Designing a nanobody against a bacterial PE family protein

The target is a bacterial protein of the PE family, or possibly one domain of it. Its binding site consists of a short strand, the loops at either end and the neighboring helices.

Target sequence: MFKIEGLEELQQELEEASNAMKGLDGTLGTVSFNPSDPASIEAAIAEFNRLIDERLGMYARNTLVAPLVDQMKEQYRAAILEQAAGARLKGDNG

Starting nanobody: EVQLVESGGGLVQAGGSLRLSCVASGIIVEDHDMAWYRQPPGNERDWVATIESNAALYADSVKGRFTVSRDNAKNTLYLQMNSLEPEDTATYYCWDENDRIWGQGTLVTVSS

A model of the two together, with the target as the first chain:
Amino acid sequence: MFKIEGLEELQQELEEASNAMKGLDGTLGTVSFNPSDPASIEAAIAEFNRLIDERLGMYARNTLVAPLVDQMKEQYRAAILEQAAGARLKGDNG
Amino acid sequence: EVQLVESGGGLVQAGGSLRLSCVASGIIVEDHDMAWYRQPPGNERDWVATIESNAALYADSVKGRFTVSRDNAKNTLYLQMNSLEPEDTATYYCWDENDRIWGQGTLVTVSS
Repeated sequence: MFKIEGLEELQQELEEASNAMKGLDGTLGTVSFNPSDPASIEAAIAEFNRLIDERLGMYARNTLVAPLVDQMKEQYRAAILEQAAGARLKGDNG
Repeated sequence: EVQLVESGGGLVQAGGSLRLSCVASGIIVEDHDMAWYRQPPGNERDWVATIESNAALYADSVKGRFTVSRDNAKNTLYLQMNSLEPEDTATYYCWDENDRIWGQGTLVTVSS
């Protein structure tokens, strides 16, 4: 009976990814910013990137977690920028 | 029909605390991105806080003083406001970002 060598490696990566998702159980943290100040917005994005890296940076070589980290960073960057735009437009931007 | 009803506003001395509630019907609060906005007298409506699935976002002006949270069993969004200042005087609105629906607002007046 032979083993497919890539299967064991994939199983290890899936187990690591599952452990990474347990580390995200609950809130990643909080970020505050001045939605009218571009420097504050950039600082908030950078701070959120650091929070993600602190929670998930140990999984940086995992091929399943690395793209998730990138996706999370982009999702929260967009959320910060959206709130900055919405705050200036007074919620009447339907 | 989606409805959001805010309550908990009132008159409070500077340095005091209030907790605002936003009871939702027609949606499940846990499944939506929800926010608090406020409109000071004679001014435009400003963003205060947003609660998303894994994070909370706050305007710098309320940093460390306000906390947004939710109680999924009661389908309710909360805003805990501590260390209130006269500049926090405003009508506070609950906002459902997914449906783009406002509540009716609750007035908070902070006296010096």

Every structure and every effect on binding described here comes from computational prediction, and none is measured. Residues are numbered sequentially along each chain, not by an antibody scheme.

At the outset, the binder's CDR2 and adjoining framework pair backbone to backbone with the target strand Gly29 to Phe33, while binder Ala55 and Leu57 lean on the helices. Each candidate swaps binder residues in the working design, the best so far, and is compared with it.

1. What does lysine in place of Arg100, in CDR3, do? The swap is predicted to be neutral, and arginine stays. Arginine only grazes target Asn93 and lysine finds no lasting partner, so little seems to depend on which positive side chain sits here.

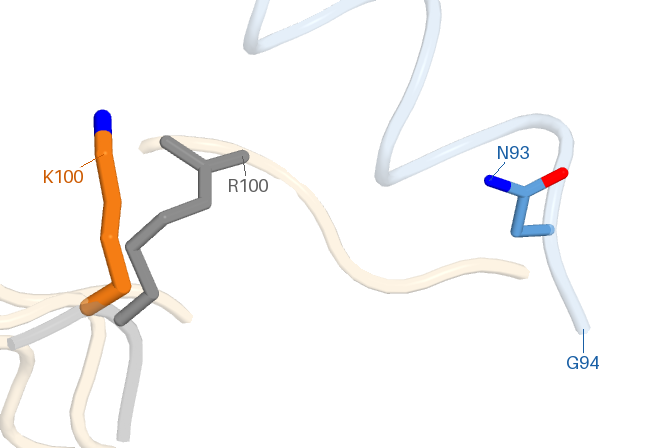
Lysine (orange) in place of Arg100 (gray), with target Asn93 and Gly94 (blue). The close-ups each come from a single predicted structure, whose polar contacts are dashed; only those that persist from model to model count as bonds in the text.

2. How about aspartate in place of Asn54, in CDR2? This candidate ranks worse and is dropped. Asparagine rests against target Leu28 and hydrogen-bonds to the backbone of target Gly26. Aspartate has a similar shape, but its charged side chain cannot donate a hydrogen bond. That may be the trouble, although the candidate yields no reliable complex to inspect.

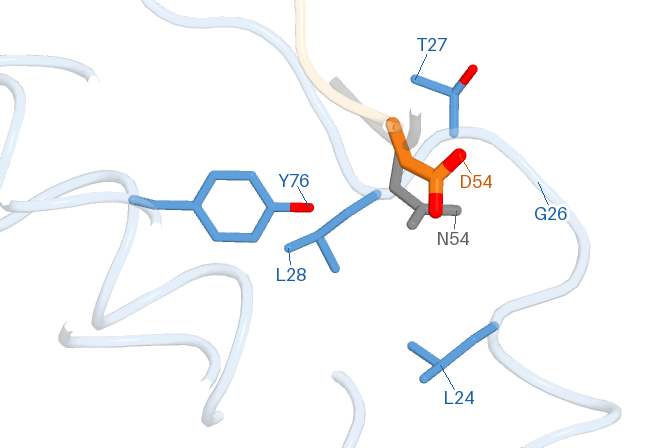
Aspartate in place of Asn54, with target Leu24, Gly26, Thr27, Leu28 and Tyr76.

3. What follows from serine in place of Ala55, next door? The calculation disfavors it, so alanine remains. Alanine's methyl group nestles against target Phe48 and Tyr76, whereas the serine version cannot be placed with confidence. A hydroxyl probably pays a price for leaving water to sit beside those aromatic rings.

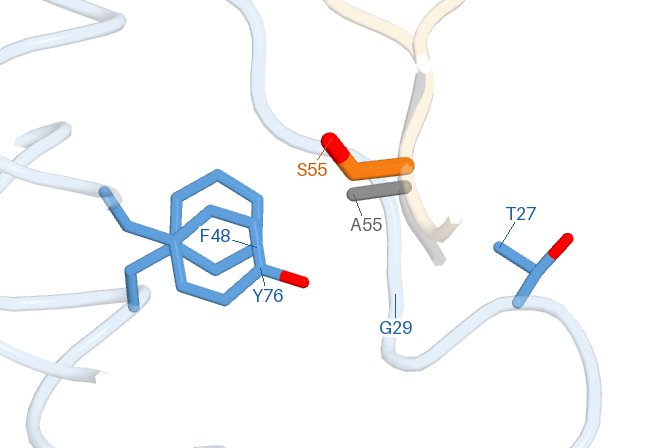
Serine in place of Ala55, with target Thr27, Gly29, Phe48 and Tyr76.

4. And phenylalanine in place of Leu57, also in CDR2? It brings a predicted gain and enters the working design. Leucine touches target Ala79 and Ile80; the ring keeps both and adds target Val31, Phe33 and Gln83, apparently filling the space between strand and helix. Contacts shift elsewhere too: binder Thr50 now presses against target Gln83, while binder Trp47 loses its hydrogen bond to that residue.

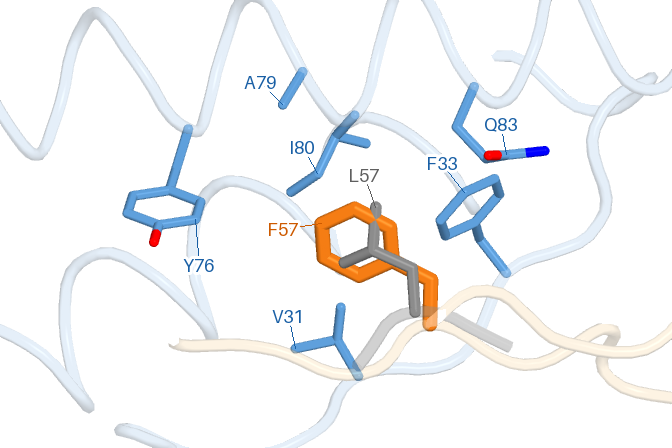
Phenylalanine in place of Leu57, with target Val31, Phe33, Ala79, Ile80 and Gln83.

5. What should we expect from isoleucine in place of Thr50, at the start of CDR2? The predicted loss is large, and threonine is kept. Threonine both touches and hydrogen-bonds to target Gln83. Isoleucine gives no dependable structure, but it plausibly crowds that glutamine while removing its polar partner.

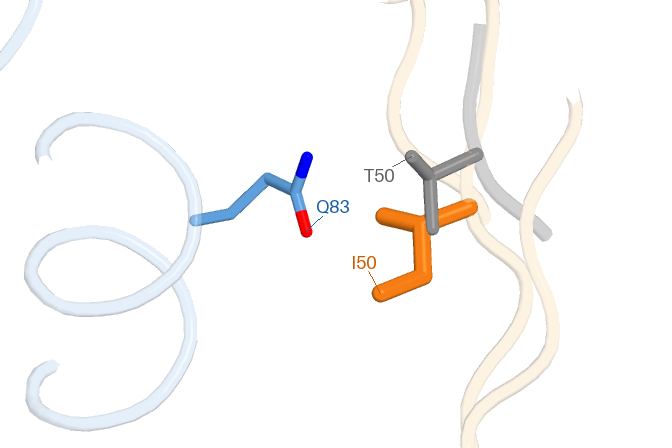
Isoleucine in place of Thr50, with target Gln83.

6. How does isoleucine in place of Ala56, in the paired stretch of CDR2, fare? It ranks better and is carried forward. The backbone hydrogen bonds to target Gly29 and Val31 persist, and side-chain contact extends from target Thr30 to include Thr27. The extra surface may help, as may the preference of beta-branched residues for strands.

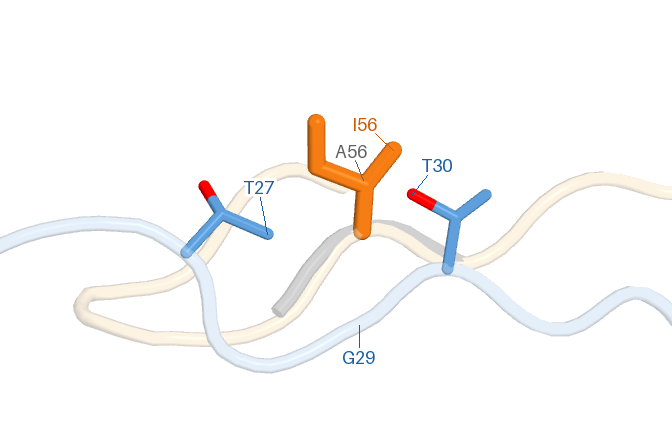
Isoleucine in place of Ala56, with target Thr27, Gly29 and Thr30.

7. What if we put lysine in place of Phe57? The predicted effect is strongly negative, and the swap is discarded. Phenylalanine lies among target Val31, Phe33, Ala79 and Ile80, all nonpolar. With lysine the binder's position is uncertain, presumably because burying a charge there is costly.

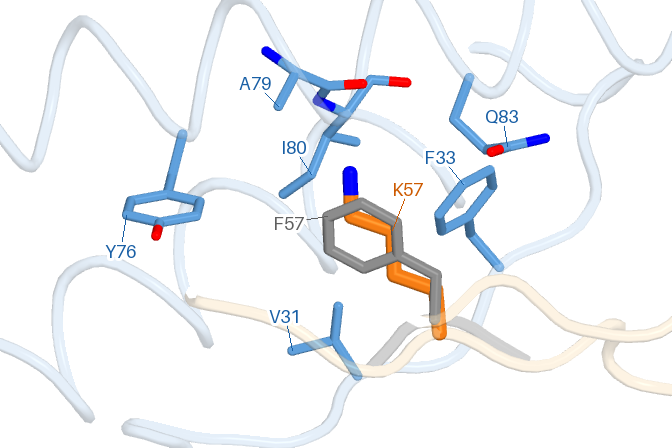
Lysine in place of Phe57, overlaid on the earlier design's pose, with target Val31, Phe33, Ala79 and Ile80.

8. What about leucine in place of Phe57, now that the binder carries Ile56? It ranks worse, so phenylalanine stays. Of the ring's partners across the target's strand and helix, leucine retains only Phe33. Being hydrophobic seems insufficient here without the size or shape to span the gap.

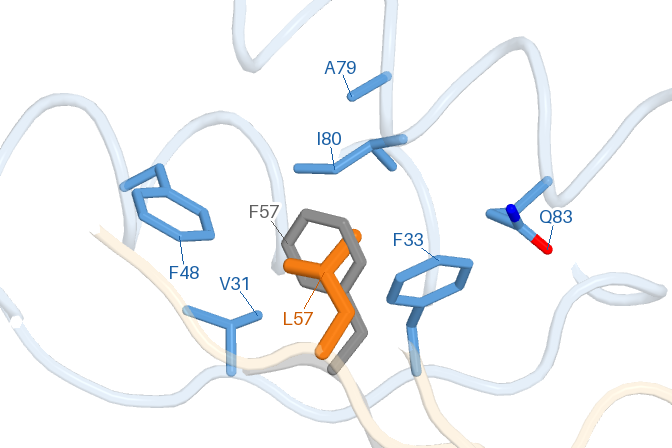
Leucine in place of Phe57, with target Val31, Phe33, Ala79, Ile80 and Gln83.

9. What comes of tryptophan in place of Phe57 together with valine in place of Tyr58? The calculation favors this CDR2 pair, and both join the working design. Tryptophan gives up target Ala79 but reaches Phe48 and Tyr76, keeping the smaller ring's other partners. Valine preserves the backbone bonds to target Val31 and Phe33 and touches Ser32 instead of Thr30. This candidate alone cannot divide the credit.

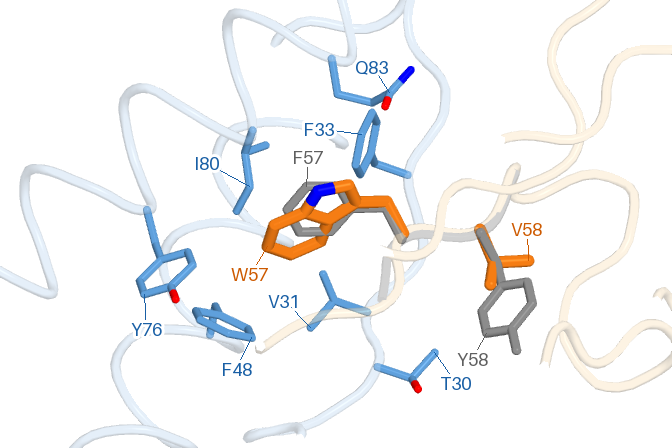
Tryptophan in place of Phe57 and valine in place of Tyr58, with target Thr30, Val31, Phe33, Phe48 and Tyr76.

10. Where does arginine in place of Asn54 take us? It is predicted to be beneficial and is adopted. Asparagine's hydrogen bonds to target Gly26 and Tyr76 disappear, but arginine keeps those to the backbone of target Leu24 and Leu28 and now lies against both leucines. Its long stem and hydrogen-donating tip appear to suit this mix of nonpolar side chains and accessible backbone.

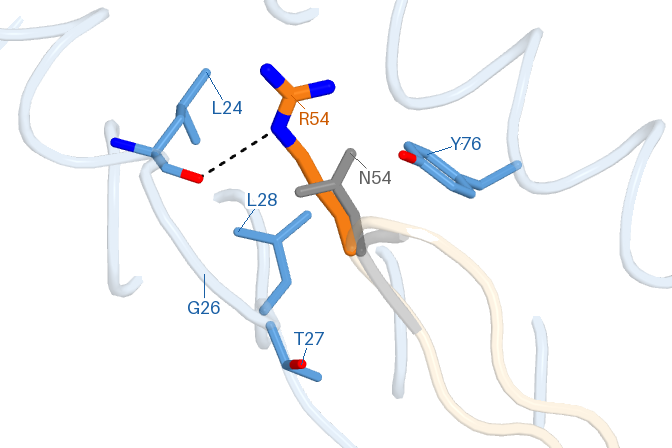
Arginine in place of Asn54, with target Leu24, Gly26, Leu28 and Tyr76.

11. And isoleucine in place of Arg54? The result is a predicted loss, so arginine remains. Isoleucine touches target Leu28 and Tyr76 but neither contacts nor hydrogen-bonds to Leu24, which suggests that arginine's reach and polar tip matter.

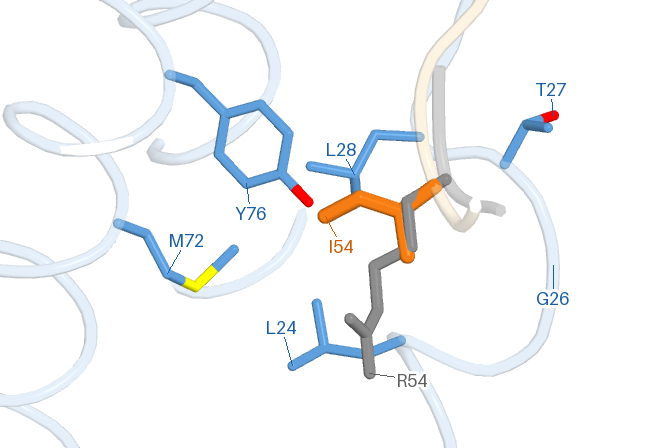
Isoleucine in place of Arg54, with target Leu24, Leu28, Met72 and Tyr76.

12. What happens with glutamine in place of Ser53 and valine in place of Ala59, both in CDR2? The pair is disfavored and set aside. Before and after, binder position 53 merely brushes target Gly26 and Thr27, and position 59 skims the surface around target Phe33. Binder Val58 loses touch with target Ser32, but these contacts offer no clear explanation.

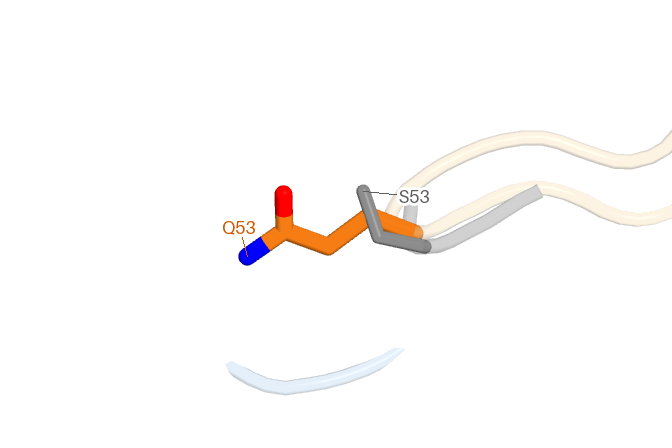
Glutamine in place of Ser53, with no target residue near enough to draw.

13. How do aspartate in place of Arg54 and threonine in place of Ile56 perform together? They are predicted to be strongly deleterious, and neither is kept. No trustworthy complex emerges. The swaps probably compromise arginine's bond to target Leu24 and isoleucine's contacts with target Thr27 and Thr30. Aspartate is disfavored alone in candidate 2, but threonine's share is unknown.

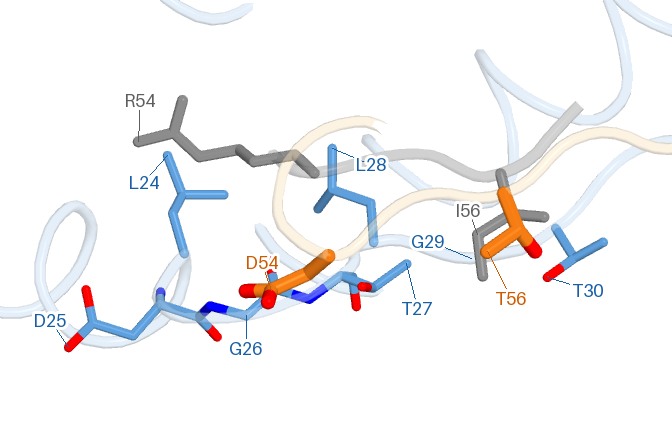
Aspartate in place of Arg54 and threonine in place of Ile56, overlaid on the earlier design's pose, with target Leu24 through Thr30.

14. What does tyrosine in place of Val58 do on its own? The predicted effect is negative, so valine stays. Tyrosine keeps the strand pairing and adds contact with target Thr30, while distant contacts rearrange, including the loss of a backbone bond between binder Arg45 and target Gly91. Valine thus contributes in this setting, though the local contacts do not show why.

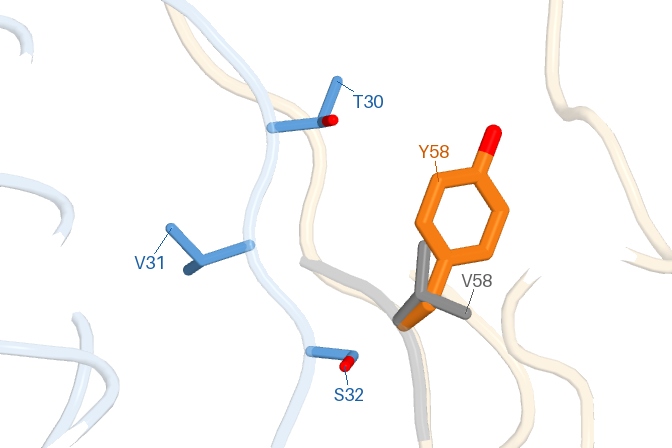
Tyrosine in place of Val58, with target Thr30, Val31 and Ser32.

15. What of serine in place of Thr50 combined with phenylalanine in place of Arg54? This candidate ranks far worse and is dropped. Serine still hydrogen-bonds to target Gln83 but no longer fits against it. Phenylalanine meets target Leu24 and Tyr76, yet loses the hydrogen bond to Leu24 and the packing against Leu28. Either swap, or both, could be responsible.

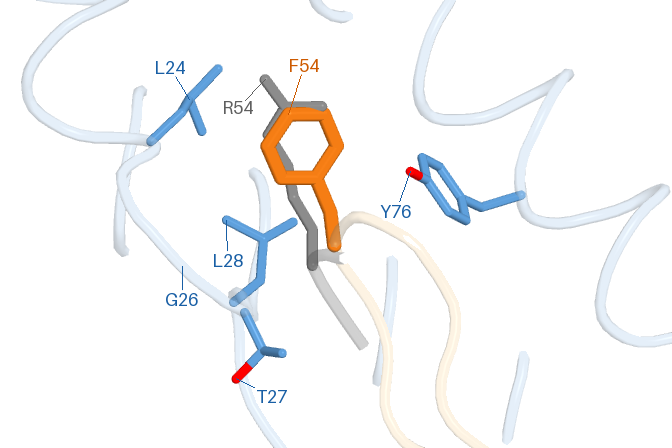
Phenylalanine in place of Arg54, with target Leu24, Leu28 and Tyr76.

16. How does glutamate in place of Val58 compare? It ranks about the same, leaving the working design unchanged. Glutamate maintains the strand pairing, touches target Thr30 and hydrogen-bonds to target Ser32, while binder Asp60 loses its own bond to that serine, perhaps an even trade. The bond from binder Arg45 to target Gly91 vanishes here too, so its loss alone is unlikely to explain the tyrosine result.

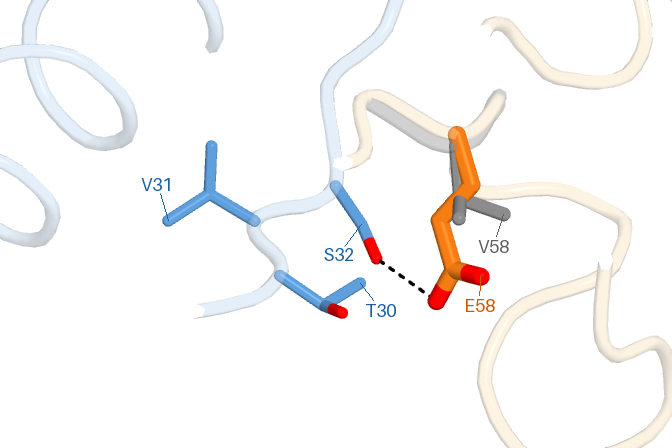
Glutamate in place of Val58, with target Thr30, Val31 and Ser32.

The best design overall is candidate 10, with arginine in place of Asn54, isoleucine in place of Ala56, tryptophan in place of Leu57 and valine in place of Tyr58. It ranks far better than the start, and its interface is predicted with confidence.

Final nanobody: EVQLVESGGGLVQAGGSLRLSCVASGIIVEDHDMAWYRQPPGNERDWVATIESRAIWVADSVKGRFTVSRDNAKNTLYLQMNSLEPEDTATYYCWDENDRIWGQGTLVTVSS

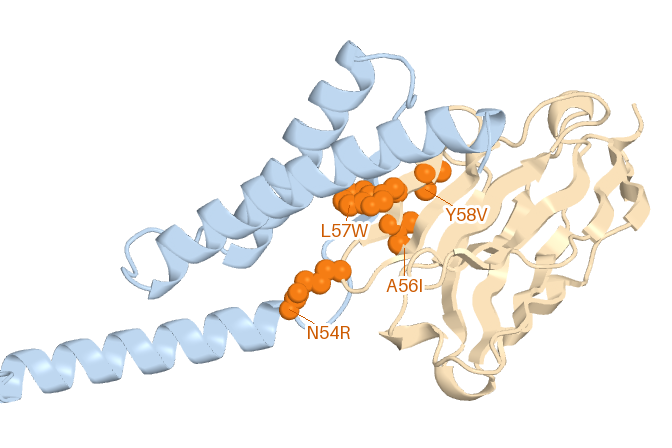
The whole final complex, with the target pale blue, the binder pale orange and the side chains that differ from the start as orange spheres.

What, then, does this target want? The predictions favor a binder that pairs its backbone with the target strand and fills the space beside the helices with a large aromatic residue at position 57. Around that anchor they favor a long hydrogen-bond donor such as arginine at binder position 54, alanine at 55, isoleucine at 56, and valine or glutamate at 58. Binder Thr50 is best left against target Gln83. Framework residues Trp47 and Asp60 also hold target Phe33 in the model, though neither is varied.

The predictions argue against lysine or the smaller leucine at binder position 57, aspartate or isoleucine at 54, serine at 55, isoleucine at 50 and tyrosine at 58. Added nonpolar bulk appears to pay where it meets more target surface without costing a side-chain hydrogen bond at that position.